The starting design is a 125-residue nanobody that sits on a loop-rich face of its target, the bacterial tRNA threonylcarbamoyladenosine biosynthesis protein TsaE. The structures and binding effects described here may be plausible, but all are computed, not measured.

Target sequence: MKLIARSLDDTQLIAKEIASFIIQNQKFLVFYLEGNLGTGKTTLVRKILQNLGWNLPVKSPTFSILEEYNVGNLEIYHADLYRLNNPNDFEMLGFEPNFSKRGVLFIEWPQILRGFDKVTEVSISIQIQNKDRIFEFASEDKEFLSSINRINI

Starting design: QVQLVESGGGSVQAGGSLRLSCAASGSTSDIRSYGWFRQAPGKEREGVAALNKRLGTAYYADSVKGRFTVSLDNAKNTVYLQMNSLKPEDTALYYCAALVATPGGGGRVRLRIYWGQGTQVTVSA

Structure prediction before any mutation:
């Protein structure tokens, strides 16, 4: 499913709908974020977190590999595997998500970090064309796709 | 506890082919995905290919799409990287990696990446 965002307001509408889906969903959700540097992957995550109620700064996880947020009882992880070039750094993170409980994992540059069992997976690809941002969404979760299809932009 | 041993590296002229192998041993049933990474001298290690074990879905870096193919022999716990149409810029130390997921207690999952020692690929002009 494809959407064209022609402004930051369009990106904000996409982020708001994804946040609404997260709020209403009781499963663990994994969002794979793909696209070249500067296409807006981290900006989308920031806007989603803001719509979930996170009002503090959102750090890019490009150097830290993993950032964690708690909004109420919702555990949120934000990973960026672009710089996964030091094999020991990943093991020192202590990354132990609970896929049987409600939670969210955003993964920029997913590489090897894929294929989790018993979670809802969503792929989001962002490309720039003529100053517009082309969002492509893929998921086996029909409810997610229905939510995105309701966005009027 | 997973061990990974790469083999099949060597020297080849541009346009040539090589097949890398990565034999996994130990707790291989906990492996969720395999990856191939490479590191050229003076550069950062970069992801080349990944394979979801359960679904068989493969992912490739843009620089190798159409030239490299990752595959898995699940019975032998061996992952392969077929490298065709090799270029001098493919010269690097190639590493196999495995993503392992084990129970961490209370419904949590412990995620770890195991790495091999690497095998050298050298492509001459």
């Amino acid at each position: 499913m494809k959407l064209i965002a022609r402004s930051l307001d369009d990106t904000q509408l996409i982020a708001k709908e994804i946040a609404s889906f997260i709020i209403q969903n009781q499963k663990f959700l994994v969002f794979y974020l793909e696209g070249n540097l500067g296409t807006g992957k981290t900006t989308l995550v920031r806007k989603i977190l803001q719509n979930l109620g996170w009002n503090l700064p959102v750090k890019s996880p490009t150097f830290s590999i993993l950032e964690e947020y708690n909004v109420g009882n919702l555990e949120i992880y934000h990973a960026d595997l672009y710089r996964l070039n030091n094999p020991n750094d990943f093991e020192m993170l202590g990354f132990e998500p609970n896929f049987s409980k409600r939670g969210v994992l955003f993964i920029e540059w997913p590489q090897i970090l894929r294929g989790f069992d018993k979670v809802t997976e969503v792929s989001i690809s962002i490309q720039i064309q003529n100053k517009d941002r082309i969002f492509e969404f893929a998921s086996e979760d029909k409810e997610f796709l229905s939510s995105i299809n309701r966005i009027n932009i | 506890q997973v061990q990974l041993v790469e083999s099949g590296g060597g020297s080849v002229q541009a346009g040539g082919s090589l097949r890398l192998s990565c034999a996994a041993s130990g707790s291989t049933s906990d492996i969720r995905s395999y990856g191939w990474f490479r590191q050229a001298p003076g550069k950062e290690r970069e992801g080349v290919a990944a394979l979801n074990k359960r679904l068989g879905t493969a992912y490739y870096a843009d620089s190798v799409k159409g030239r490299f193919t990752v595959s898995l022999d699940n019975a032998k716990n061996t992952v392969y990287l077929q490298m065709n149409s090799l270029k001098p810029e493919d010269t690097a130390l190639y590493y196999c990696a495995a993503l392992v997921a084990t129970p961490g207690g209370g419904g949590r999952v412990r995620l770890r990446i195991y790495w091999g020692q690497g095998t050298q690929v050298t492509v001459s002009a």

Residues are numbered sequentially along each chain, without an antibody scheme. The binder's CDR3 pairs its backbone with the target around P97, lays L99, L111 and I113 on a hydrophobic patch that includes target F90, F95, I112 and L113, and forms salt bridges to target E75, E91 and E96. In CDR1, S33 hydrogen-bonds to the backbone of target I112, while R32 joins R54 of CDR2 in pairing with target D117. Framework residues F37, E44 and W115 also meet the target.

Step 1. Is predicted binding lost with R54Y+G107L?

Result: Yes, it declines sharply. Binder R54 has a salt bridge to target D117 that tyrosine cannot make, and G107 only grazes target residues P97 to S100, where leucine might crowd the loop. The variant cannot be placed reliably on the target, and neither mutation can be singled out.

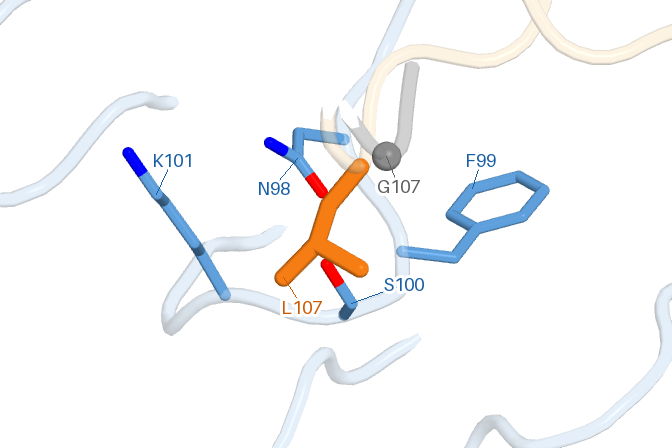
G107L laid onto the earlier pose near target N98, F99, S100 and K101, with the old residue gray, the new one orange and the target blue. In every panel, a dashed line is a polar contact in that particular model; the text goes by what most predictions agree on, which may be fewer bonds.

Step 2. In what direction, if any, does G106T+I113Y move predicted binding?

Result: Far downward, with no dependable pose. Binder G106 hydrogen-bonds through its backbone to target N98, and binder I113 rests on target F90. Threonine may restrict the loop's shape, or tyrosine may be too large for the patch.

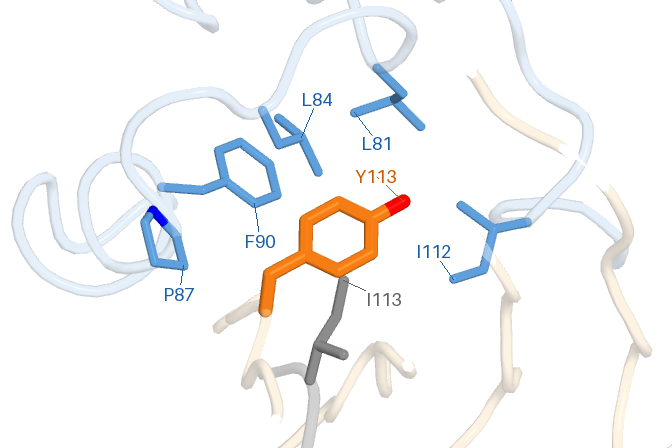
I113Y among target L81, L84, P87, F90 and I112.

Step 3. Is it true that V109M leaves binding unaffected?

Result: No, modelled binding drops steeply. Binder V109 pairs backbone to backbone with target P97 and leans on target F99. Methionine is also hydrophobic and could make the same backbone bond, yet its variant finds no clear position. The contacts do not explain why.

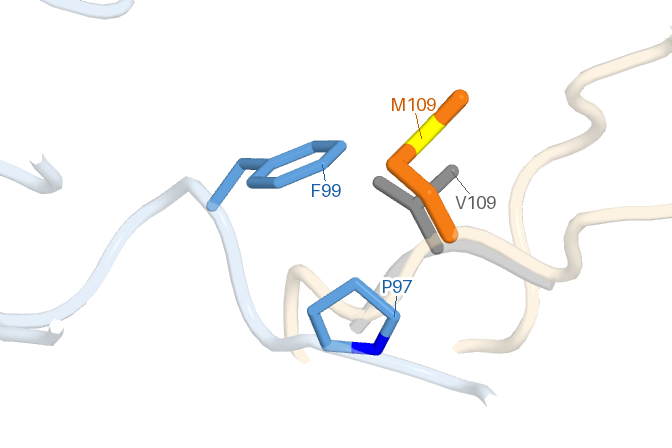
V109M beside target P97 and F99.

Step 4. Is L99F+L111I harmful or helpful?

Result: Helpful, according to the prediction, and it becomes the running best. Binder F99 covers target I112 and L113 as leucine does, but offers a broader hydrophobic face. Binder I111 keeps target F95 and F116, trades F90 and P97 for L113, and adds a backbone hydrogen bond with F95.

The pose also shifts. Binder R32 gives up its salt bridge to target D117 for packing on L113 and hydrogen bonds to the R114 and G115 backbone. Binder Y59 leaves target R114, and binder R108 leaves target E75. This step alone cannot divide the credit.

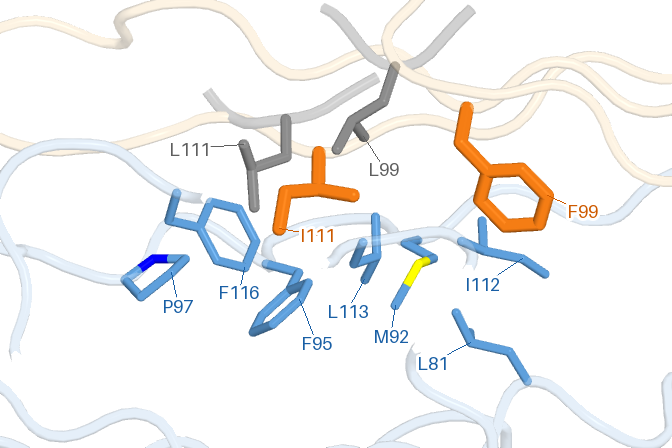
L99F+L111I among target L81, M92, F95, P97, I112, L113 and F116.

Step 5. True or false: the Y59D variant binds less tightly than the running best.

Result: False; it is predicted to bind more tightly and is carried forward. In the shifted pose, Y59 of CDR2 lies against target W109 and Q111. Aspartate stays against Q111 and accepts a hydrogen bond from W109, so a short polar group may suit this spot. Binder R45 gains a hydrogen bond to target N85, and binder R32 moves one from the backbone of target R114 to that of L113.

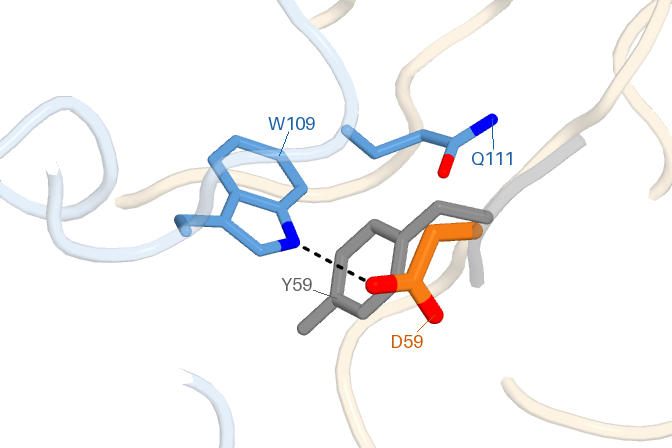
Y59D next to target W109 and Q111.

Step 6. After A50I+R110F, does binding go down?

Result: Yes, predicted binding goes down a long way. Binder A50 already touches target W109 and I112; isoleucine adds Q111 but may crowd the site, since binder F37 loses target W109. Phenylalanine at binder position 110 still lies on target E96 but cannot keep arginine's salt bridge. Added bulk, lost charge or both could be responsible.

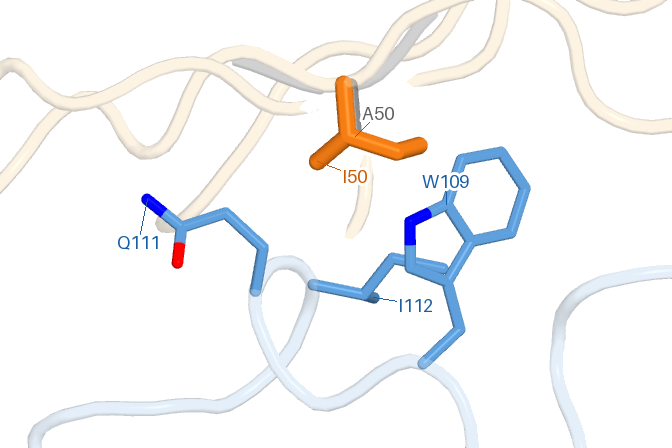
A50I facing target W109, Q111 and I112.

Step 7. Is binding lost with V109M, now made on the running best?

Result: No, it is predicted to be preserved, though the mutation is not kept. Methionine retains the backbone bond with target P97 and the packing on target F99, and also reaches F116 without evident benefit. The contrast with step 3 suggests that tolerance here depends on the surrounding interface.

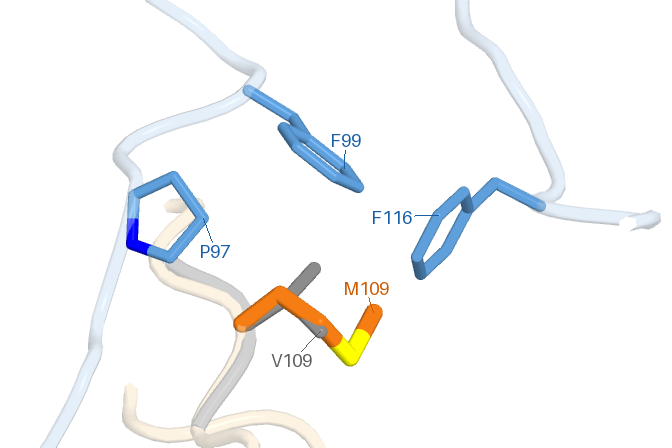
V109M with target P97, F99 and F116.

Step 8. Which way, if any, does S33H+F99R move computed binding?

Result: Sharply downward, leaving the pose uncertain. Binder S33 sits against target I112 and bonds to its backbone, while binder F99 covers target L84, I112 and L113. Histidine may not fit serine's space, and arginine would bring a charge into a hydrophobic patch.

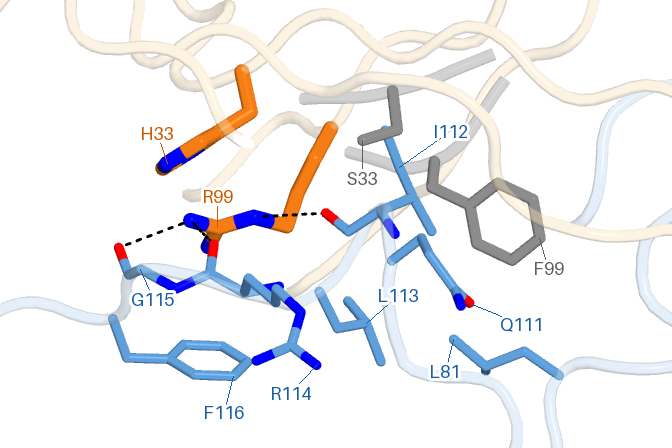
S33H+F99R near target L81 and residues Q111 to F116.

Step 9. Is it true that R54K+I111L leaves binding unaffected?

Result: Yes, essentially unaffected in the prediction, so the running best stands. Lysine reproduces arginine's salt bridge to target D117 and its hydrogen bond to the G115 backbone. Leucine keeps target F95, L113 and F116 but loses P97 and the backbone bond with F95. Unless the two mutations offset each other, either isomer serves at binder position 111.

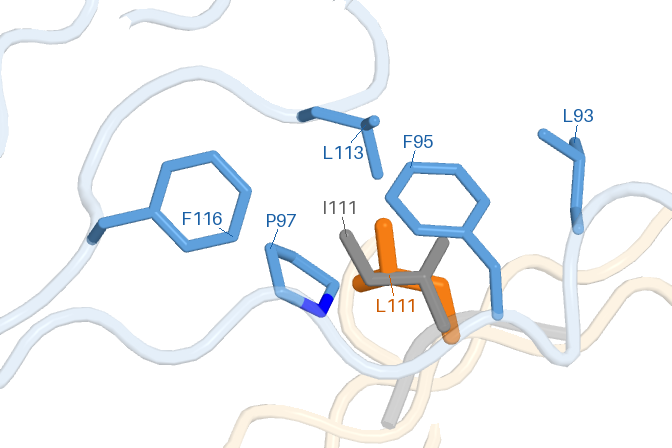
I111L among target L93, F95, P97, L113 and F116.

Step 10. Is F99Q harmful or helpful?

Result: Very harmful to modelled binding. Glutamine still meets target I112 and L113 but misses L84. The pose moves, with binder R32 returning to target D117 and binder F37 leaving target W109. A polar amide is probably a poor substitute for a ring among these aliphatic side chains.

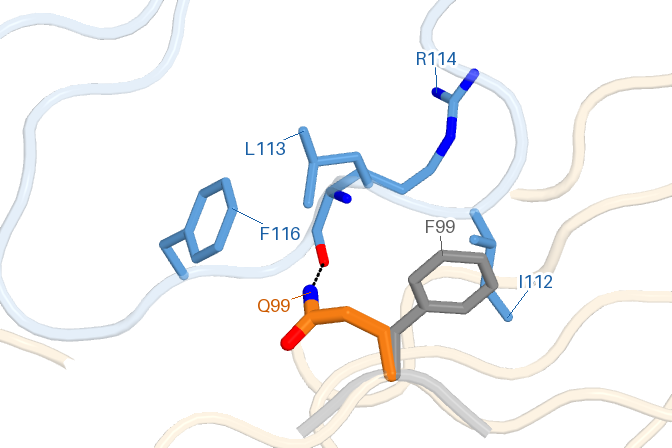
F99Q, with the old binder laid onto the new pose, near target I112, L113, R114 and F116.

Step 11. True or false: the T57Q variant binds less tightly than the running best.

Result: False; expected binding is roughly equal, and threonine stays. T57 of CDR2 hydrogen-bonds to target Q111 through both backbone and side chain. Glutamine keeps only the side-chain bond, which appears to be enough.

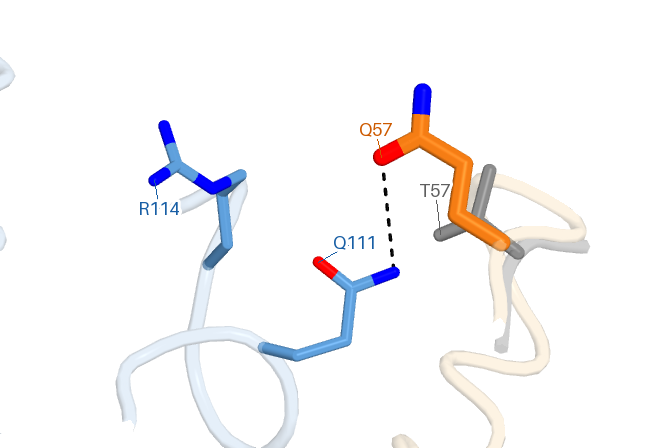
T57Q beside target Q111 and R114.

Step 12. After R54T, does binding go down?

Result: No, it stays level in the prediction, and the running best is unchanged. Threonine loses both the salt bridge to target D117 and the bond to the G115 backbone, with no lasting contact in their place. That bridge seems to add little in this pose, perhaps because water competes well for the charges.

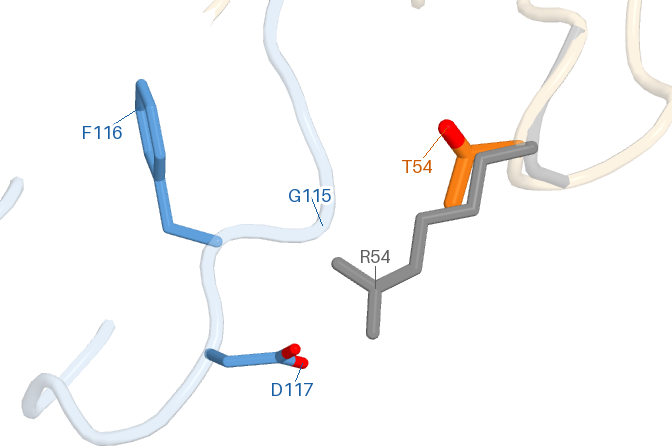
R54T near target G115, F116 and D117.

Step 13. Is binding lost with F99L?

Result: Yes, predicted binding declines, though less than with glutamine. Leucine holds target I112 and L113 but not L84, and binder R32 loses its bond to the target L113 backbone. This isolated reversal supports a real contribution from phenylalanine in step 4.

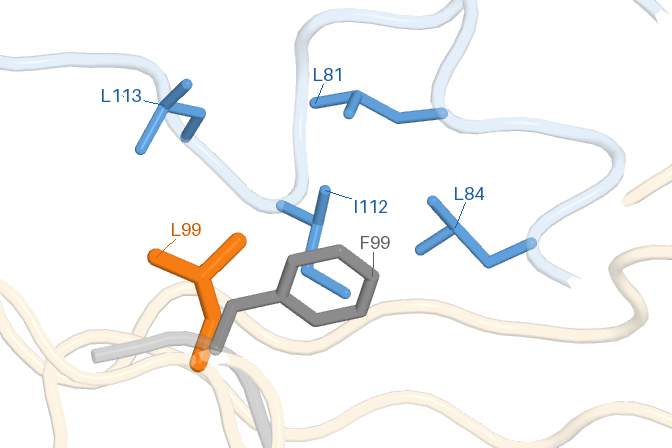
F99L among target L81, L84, I112 and L113.

Step 14. In what direction, if any, does S33M move expected binding?

Result: Steeply downward, and no reliable placement emerges. Methionine lacks the hydroxyl with which binder S33 bonds to the backbone of target I112, and it may be too long for such a close approach.

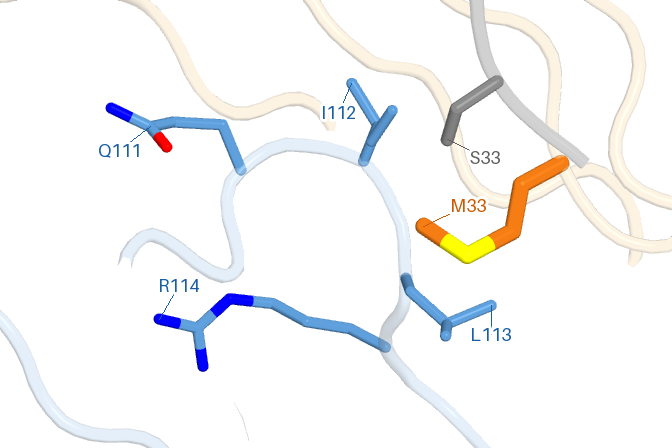
S33M by target Q111, I112, L113 and R114.

Step 15. Is it true that S33Y leaves binding unaffected?

Result: No, computed binding drops heavily, again without a trustworthy pose. Tyrosine has a hydroxyl, but at the far end of a large ring, where it is unlikely to replace serine's bond to target I112. Together with methionine and the paired histidine mutation, this suggests a size limit.

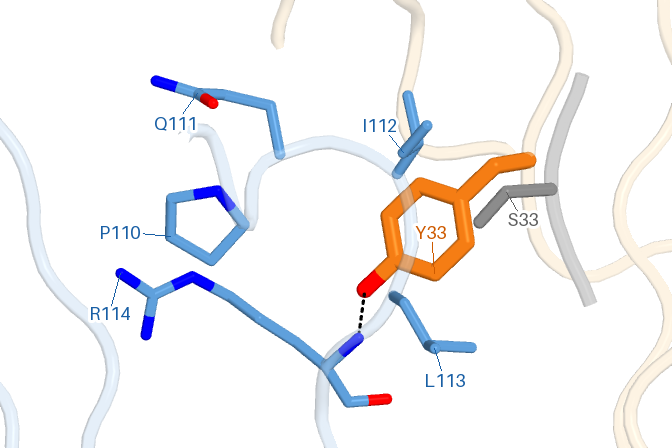
S33Y alongside target residues P110 to R114.

Step 16. Is A58T+A101T harmful or helpful?

Result: Helpful, as modelled, and both mutations enter the running best. Binder position 58 only brushes target Q111 before and after, while position 101 goes from grazing target F116 to no stable contact. Elsewhere, binder R32 regains the target R114 backbone and binder F37 gains target I112, but binder E44 leaves target N85, and binder D59 and I111 lose their hydrogen bonds. These mixed changes do not explain the gain.

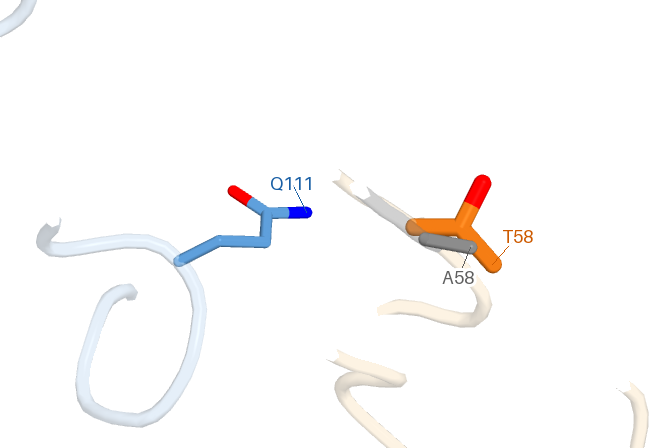
A58T near target Q111.

Step 17. True or false: the V100T variant binds less tightly than the running best.

Result: False; predicted binding is about equal, and valine stays. Neither residue makes lasting contact with the target, and their shapes are similar. The hydrogen bonds of binder D59 and I111 return while binder R32, F37 and N52 lose contacts, with no apparent net effect.

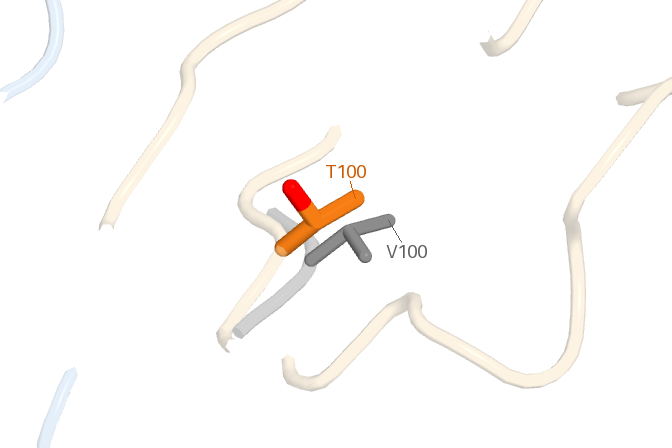
V100T, with no target residue close enough to be drawn.

Step 18. After F99L on the updated running best, does binding go down?

Result: Yes, it is predicted to go down. Binder F99 here covers target L84 and I112, whereas leucine covers I112 and L113. Binder N52, D62 and R108 also lose packing. As in step 13, the smaller side chain misses target L84, suggesting that the ring's reach matters.

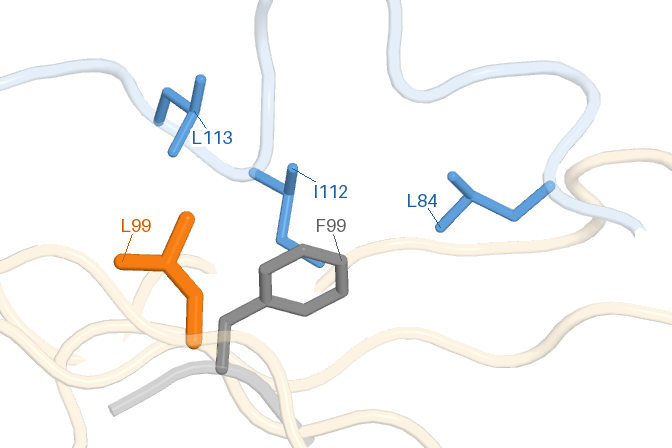
F99L against target L84, I112 and L113.

The best design overall comes from step 16. It carries A58T+Y59D+L99F+A101T+L111I and is predicted to bind far better than the starting design.

Final design: QVQLVESGGGSVQAGGSLRLSCAASGSTSDIRSYGWFRQAPGKEREGVAALNKRLGTTDYADSVKGRFTVSLDNAKNTVYLQMNSLKPEDTALYYCAAFVTTPGGGGRVRIRIYWGQGTQVTVSA

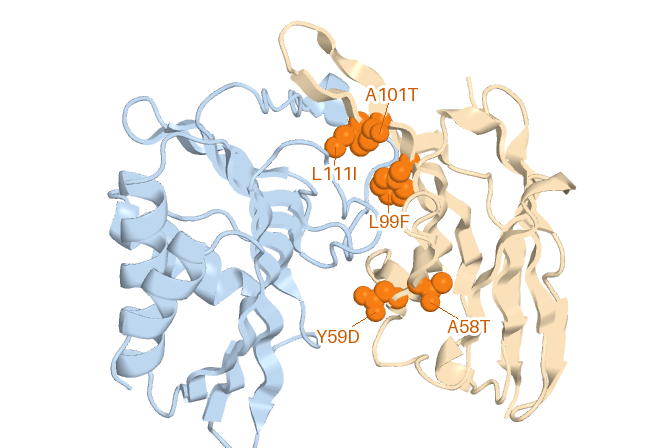
The whole final complex, with the target pale blue, the binder pale orange and the side chains that differ from the start as orange spheres.

Against this target, the predictions favor hydrophobic cover for target L84, F90, F95, I112 and L113, supplied by binder F99, I111 and I113 with framework F37. Binder position 99 has the clearest preference: phenylalanine over leucine, and far over glutamine. Position 111 appears to accept isoleucine or leucine. Around this core, the predictions favor a small serine at binder position 33, bonded to the target backbone, and aspartate over tyrosine at 59. Threonines at 58 and 101 help as a pair, for unclear reasons. Binder positions 54, 57 and 100 tolerate some change, as does 109 in the later pose.

The mutations to avoid are bulky residues at binder position 33 and polar or charged ones at 99. Enlarging binder A50, G106, G107 or I113, or removing the charge of R110 opposite target E91 and E96, also looks risky, although each appears only in a paired mutation.